The target was a pyridoxamine 5'-phosphate oxidase family protein from a Peptococcaceae bacterium. Its site consisted of a short helical stretch and the neighbouring loops, and the binder was a 78-residue minibinder.

Target sequence: MEKAQAIATAEEILQRVSTLVLATIGENGFPNARTMRKHAMNKSLETIYFTTETGSRKTKELTNNNKVCVHYYETGEKGHMCIFLEGEALVTRDKSVREKLWTETSLRRYPQGVDDPNYTVIIVKPQKLRLAMGKDSFEFSL

Starting design: GKVTKADFRELFKEIDALEKLAKEKFGDNVDVFADFSKISDDPEVKALYDEIKAKVAQIIADAKAGKLDPADLDFLKN

Here is the predicted structure of the unmutated complex.
Amino acid sequence: MEKAQAIATAEEILQRVSTLVLATIGENGFPNARTMRKHAMNKSLETIYFTTETGSRKTKELTNNNKVCVHYYETGEKGHMCIFLEGEALVTRDKSVREKLWTETSLRRYPQGVDDPNYTVIIVKPQKLRLAMGKDSFEFSL
Amino acid sequence: GKVTKADFRELFKEIDALEKLAKEKFGDNVDVFADFSKISDDPEVKALYDEIKAKVAQIIADAKAGKLDPADLDFLKN
């Protein structure tokens, strides 16, 4: 599989799924992982956006060590399909970023709107894509 | 008035209905709230979108004024 095909495949999957796994490095050296809602504006591998609670454990971990893995898997008729995106994360409350990502569905978690003190954004810049399809695995620098 | 759990449920039913309508008309990869500028010429989509925006703005105002019940806030976290 060529790099362009692998990117297109991963981007197609990311556009249609609603949740991803975000893995972070904990202060004690153990990895931590949790499900994260994928933001609807995430349409390419160039940048992945998540929203989260201000001051949460994951935001503190990312401030200490910004290395992350974003993971998705599904099972279908052709077997397992897995995406791994290694990269670096930035935790921010920049108002222009919050305004850019705000939609009416954000009200579920941020009832005070864009100015909700709990409204924080994680910006992930992927640097490596690994795509596993059944027995085959492909890996590319981004 | 005071925003209730039932008001939140009705709002999210309307949001679901608008998302479904937009996908039926413009495809499964459209997000009506993120892509609204591309589909705003559809009068049915626009009317429902405008109604939802008005309700969201009112809920935000009530939340800032301290008018939301803590139990209703727990509902929002689902």

The target's helical stretch presented Glu104, Thr105, Leu107 and Arg108. The following loop carried Pro111, Gln112, Gly113, Asp115 and Asp116, while another loop supplied Ala40 and Lys43. All structures and changes in binding described here were computed, and none was measured.

The first step, Phe8Tyr in binder helix 1, was predicted to improve binding. Phenylalanine had made no lasting contact, whereas tyrosine lay against the target's Leu107 and Pro111 and hydrogen-bonded to the Pro111 backbone. The added hydroxyl probably anchored the ring on this nonpolar patch. Among other shifts, binder Asp16 gained a salt bridge to target Arg108. This variant became the working design.

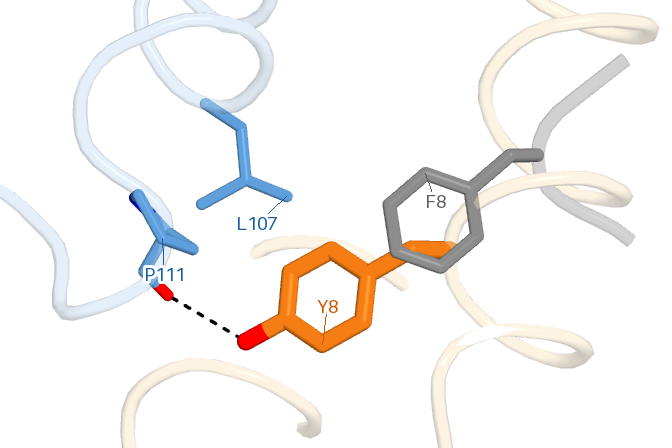
Phe8Tyr, with the old side chain in gray, the new one in orange, and target Leu107 and Pro111 in blue. Dashes in these pictures mark polar contacts in a single prediction; a bond that most other predictions lack is treated as absent in the text.

With Ile15Met, also in helix 1, computed binding went up. Isoleucine had only grazed the target's Glu104, Thr105 and Arg108, but methionine settled against Glu104 and Thr105, presumably because its unbranched chain reached farther. Binder Glu19 also formed a salt bridge with target Arg108. The edit was kept.

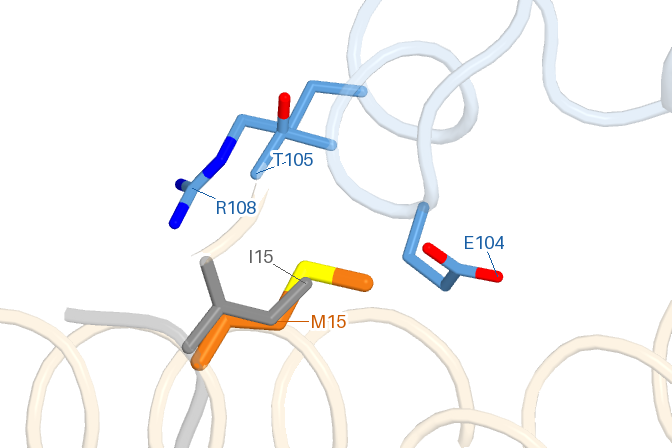
Ile15Met beside target Glu104, Thr105 and Arg108.

Asp16Tyr, at the adjacent position, was predicted to impair binding. The aspartate's salt bridge with target Arg108 gave way to a glancing contact from the neutral ring, apparently a poor substitute for a paired charge. Asp16 stayed.

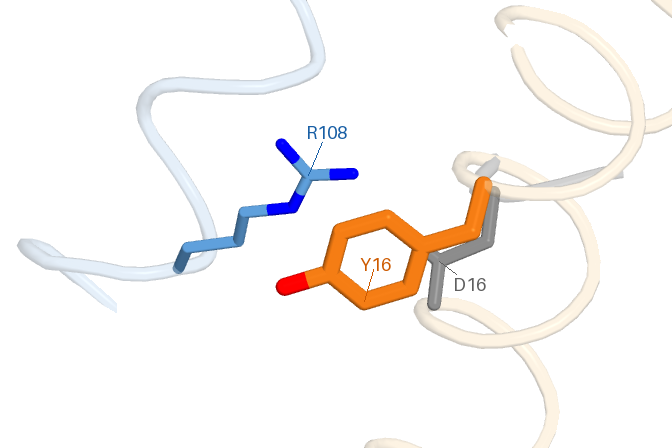
Asp16Tyr with target Arg108.

Lys77Arg in helix 4 made the modelled interaction stronger. Lysine had found no stable partner, while arginine rested on target Pro111, hydrogen-bonded to Gln112 and formed a salt bridge with Asp116. Since both side chains are positive, the gain likely came from the reach and broad hydrogen-bonding edge of the guanidinium group. Arg77 joined the working design.

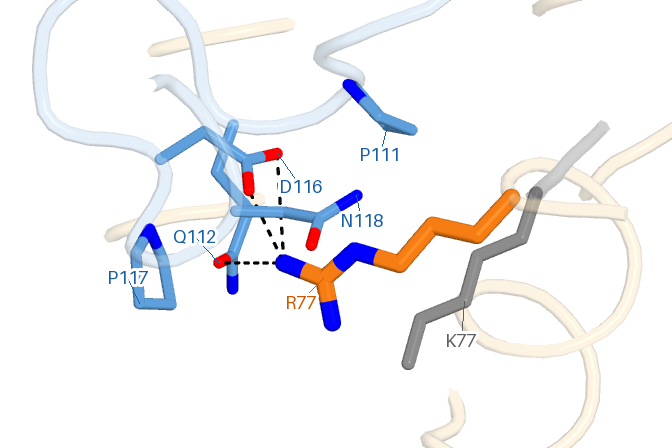
Lys77Arg among target residues including Pro111, Gln112 and Asp116.

Asp7Ser in helix 1 was predicted to be neutral. Neither residue engaged the target consistently, so the lost charge seemed to matter little at the interface. The edit was not adopted.

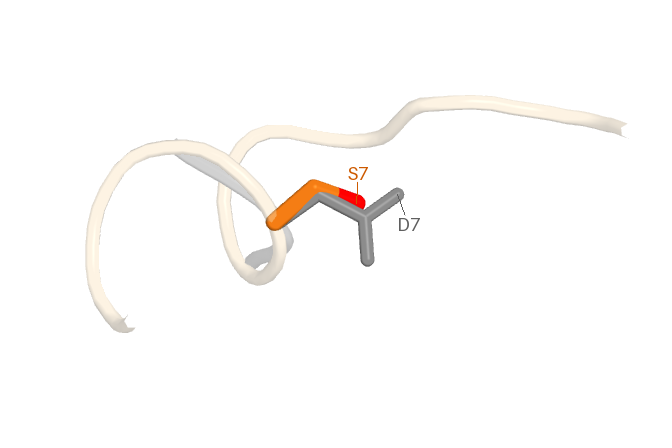
Asp7Ser, with no target residue near enough to be drawn.

Ala63Tyr in helix 3 came out far behind in the prediction. Alanine had sat at the edge of target Pro111 and Gln112. Tyrosine leaned on Gln112 and hydrogen-bonded to it, but binder Tyr8 lost its hold on target Leu107 and Pro111, including the backbone hydrogen bond. The bulky ring appeared to win a local contact at the expense of more valuable ones, and Ala63 remained.

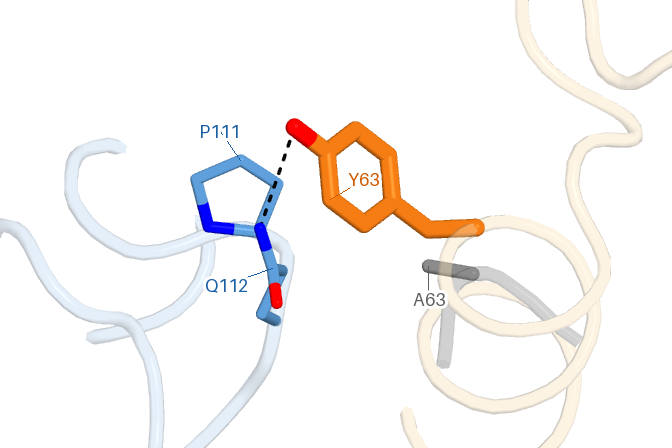
Ala63Tyr next to target Pro111 and Gln112.

Asp35Glu in helix 2 left computed binding about the same. Aspartate had brushed target Lys43, and glutamate kept the negative charge without making a steady contact. That light touch was evidently dispensable, and the working design was unchanged.

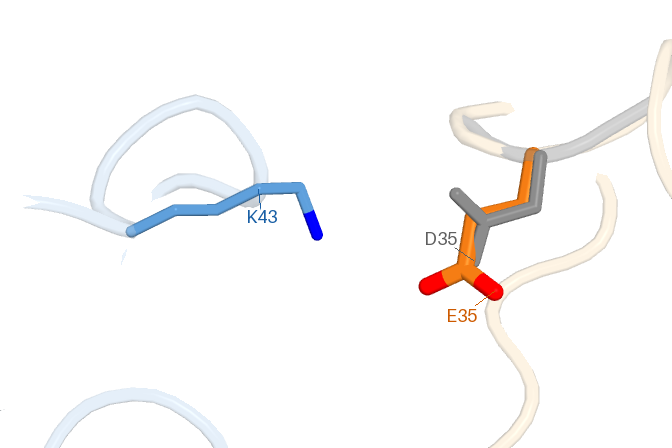
Asp35Glu with target Lys43.

Ile39Val, in the same helix, came out level in the prediction. Neither side chain was in regular contact with the target, which may be why trimming one carbon made little difference. Ile39 was retained.

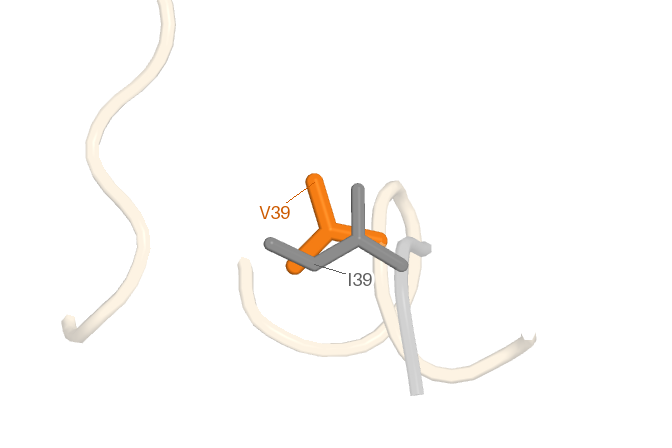
Ile39Val, with no target residue within drawing distance.

Asp35Arg was predicted to be strongly deleterious and was discarded. The variant could not be placed reliably on the target, so its contacts were unknown. Repulsion from target Lys43, which the aspartate had bordered, would fit the tolerance of glutamate here, but this remained conjecture.

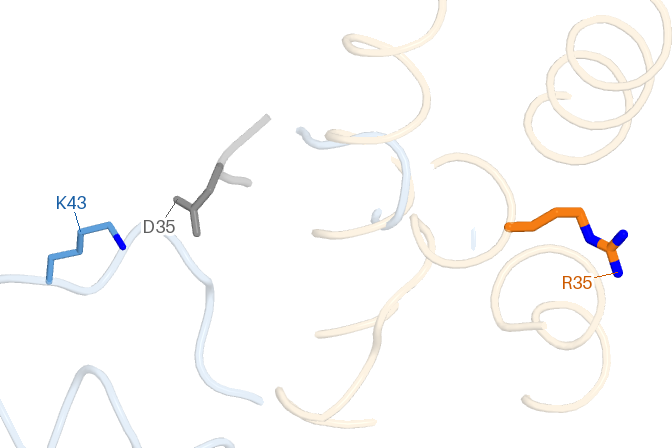
Asp35Arg laid onto the working design's pose, with target Lys43.

After Arg77Ile, computed binding went down sharply. The short, nonpolar side chain kept none of arginine's interactions with target Pro111, Gln112 and Asp116, and binder Met15 slipped off target Leu107. Together with the earlier lysine, this suggested that the target loop favored the guanidinium group itself. Arg77 stayed in place.

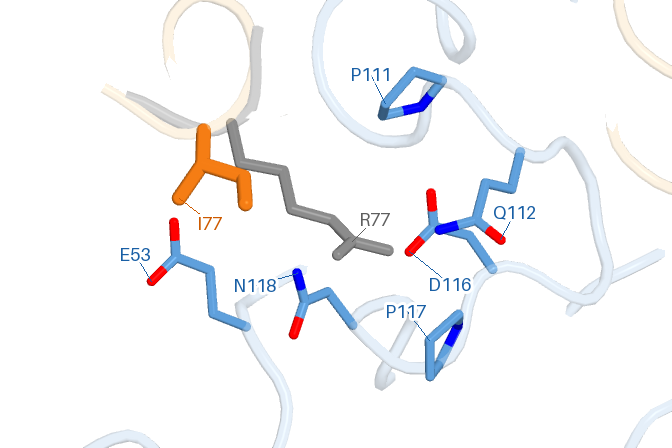
Arg77Ile with target residues including Pro111, Gln112 and Asp116.

Phe12Arg in helix 1 made the modelled interaction much weaker. Phenylalanine had covered target Leu107 and Arg108, whereas arginine brought a positive charge close to that of Arg108. Binder Tyr8 also lost its contacts. Repulsion and the loss of nonpolar packing probably both contributed, and the edit was rejected.

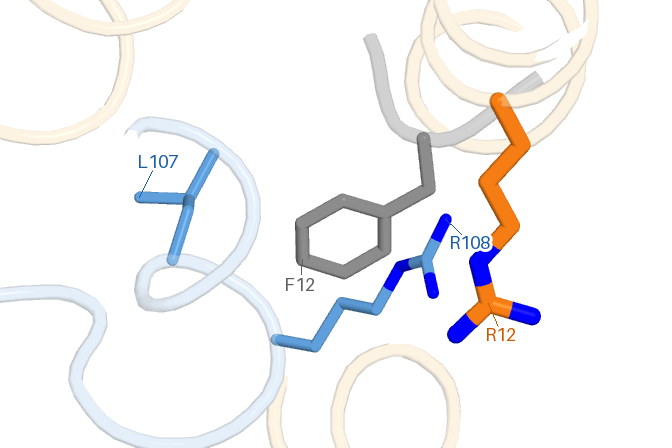
Phe12Arg beside target Leu107 and Arg108.

Phe33Thr, in a binder loop, was predicted to be deleterious. The ring had lain across target Glu104 and Thr105, while threonine met Ala40 and Thr103 instead. Binder Met15 lost part of its packing, and binder Arg77 lost its hydrogen bond to target Gln112. New contacts elsewhere apparently did not compensate, so Phe33 was kept.

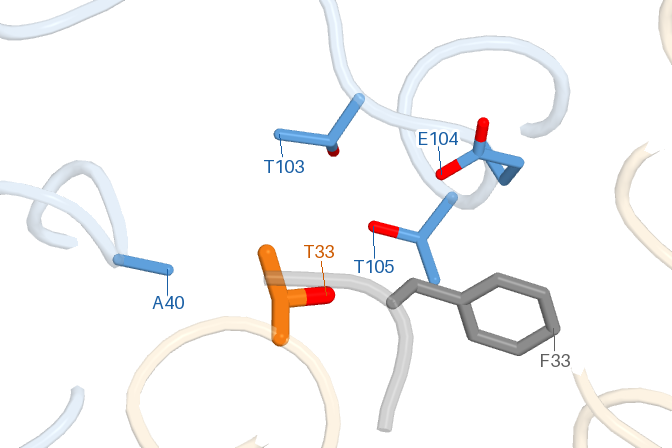
Phe33Thr with target Ala40, Thr103, Glu104 and Thr105.

Glu19Lys in helix 1 had little effect on computed binding. The salt bridge to target Arg108 disappeared, and lysine merely skimmed target Thr105. The charge reversal may have been tolerated because binder Asp16 still paired with Arg108, which also gained a hydrogen bond to the backbone of binder Phe12. The working design kept Glu19.

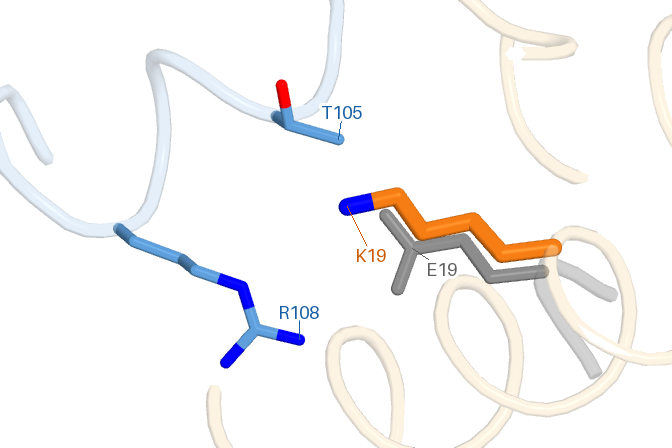
Glu19Lys near target Thr105 and Arg108.

Lys53Arg in helix 3 was predicted to be neutral. Arginine lay more fully against target Glu104 than lysine had, but formed no salt bridge. Unlike the same exchange at position 77, this one added only packing, seemingly too little to matter, and it was not carried forward.

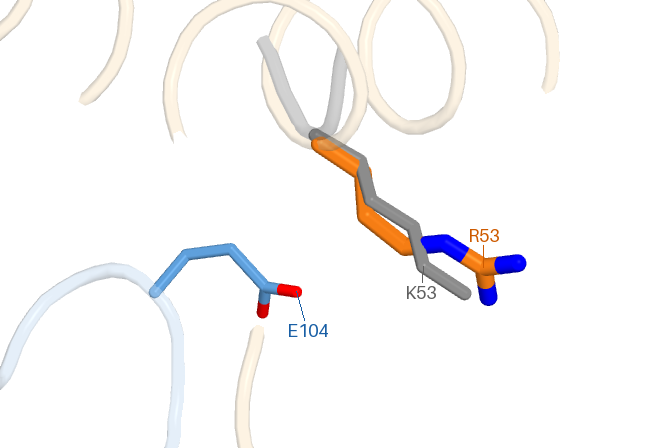
Lys53Arg with target Glu104.

Ile60Thr, farther along helix 3, came out behind in the prediction. Isoleucine had fitted against target Leu107, Gln112 and Gly113, whereas the smaller, polar threonine scarcely reached Leu107 and Gly113. Binder Met15 and Ile59 also lost contact with Leu107, pointing to poorer burial of that leucine as the likely cost. Ile60 remained.

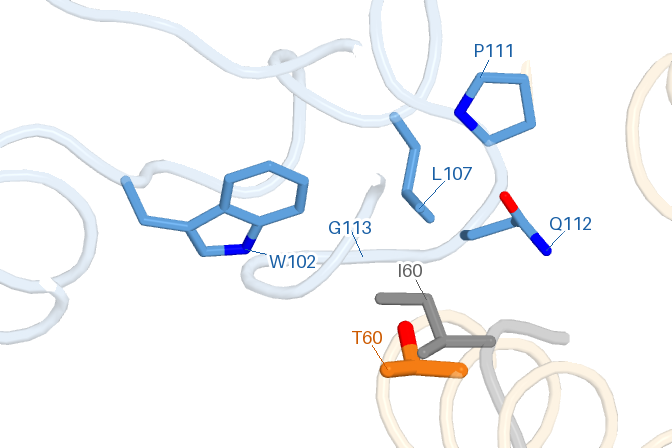
Ile60Thr among target Trp102, Leu107, Pro111, Gln112 and Gly113.

With Tyr49Phe in helix 3, the modelled interaction was essentially unchanged. Both rings made only marginal contact with target Glu104, so this hydroxyl appeared to contribute little. The edit was set aside.

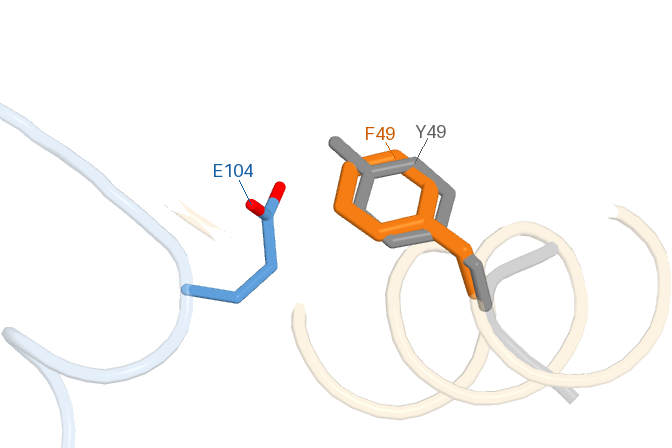
Tyr49Phe near target Glu104.

Tyr8Lys was predicted to impair binding. Lysine reproduced neither the ring's packing against target Leu107 and Pro111 nor its backbone hydrogen bond, and binder Phe12 and Met15 came away from Leu107. Since phenylalanine had also fallen short, the position seemed to need both ring and hydroxyl. Tyr8 was retained.

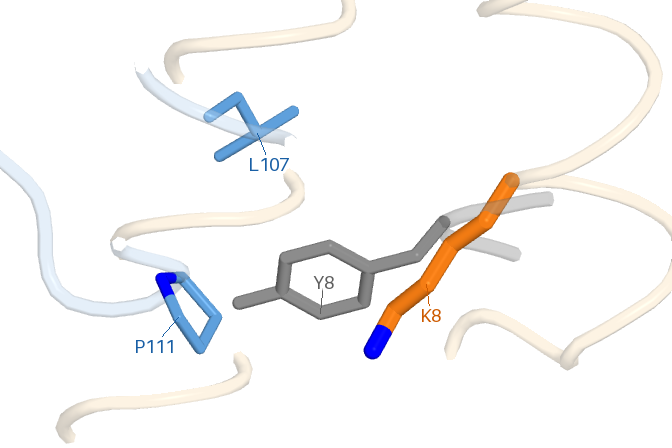
Tyr8Lys with target Leu107 and Pro111.

Val56Arg in helix 3 sent computed binding down steeply. Valine had nestled against target Glu104 and Leu107. Arginine gained a salt bridge to Glu104 and a hydrogen bond to its backbone, but lost contact with Leu107, as did binder Met15 and Ile59. The new polar bonds probably could not repay the disruption of this hydrophobic cluster, and the edit was dropped.

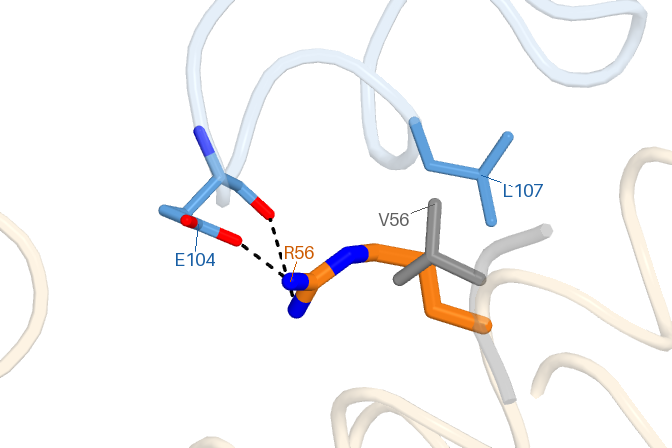
Val56Arg beside target Glu104 and Leu107.

The best design overall was Phe8Tyr/Ile15Met/Lys77Arg, which came out far ahead of the starting design in the prediction and had a confidently modelled interface.

Final design: GKVTKADYRELFKEMDALEKLAKEKFGDNVDVFADFSKISDDPEVKALYDEIKAKVAQIIADAKAGKLDPADLDFLRN

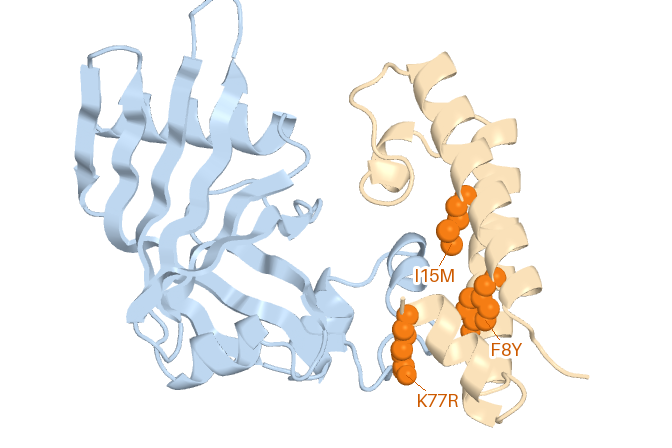
The whole final complex, with the target in pale blue, the binder in pale orange, and the side chains of Tyr8, Met15 and Arg77 as orange spheres.

Above all, the predictions favored a binder that surrounded target Leu107 with largely nonpolar side chains: Tyr8, Phe12 and Met15 from helix 1, and Val56, Ile59 and Ile60 from helix 3. Position 8 did best with a ring whose hydroxyl could reach the target's Pro111 backbone. A long, flexible side chain at position 15 and an aromatic one at 33 suited target Glu104 and Thr105. Around this core, the preferred charges were an arginine at 77, facing target Gln112 and Asp116, and an acid at 16, facing target Arg108. The acid at 19 mattered less, and binder positions 7, 39, 49 and 53 tolerated the edits tried.

The predictions disfavored charged or small polar replacements in the binder's nonpolar cluster, a bulky ring at position 63, and a positive charge at 12 or 35, near target Arg108 and Lys43 respectively. New hydrogen bonds and salt bridges accompanied better computed binding only when the packing around target Leu107 and Pro111 was largely preserved.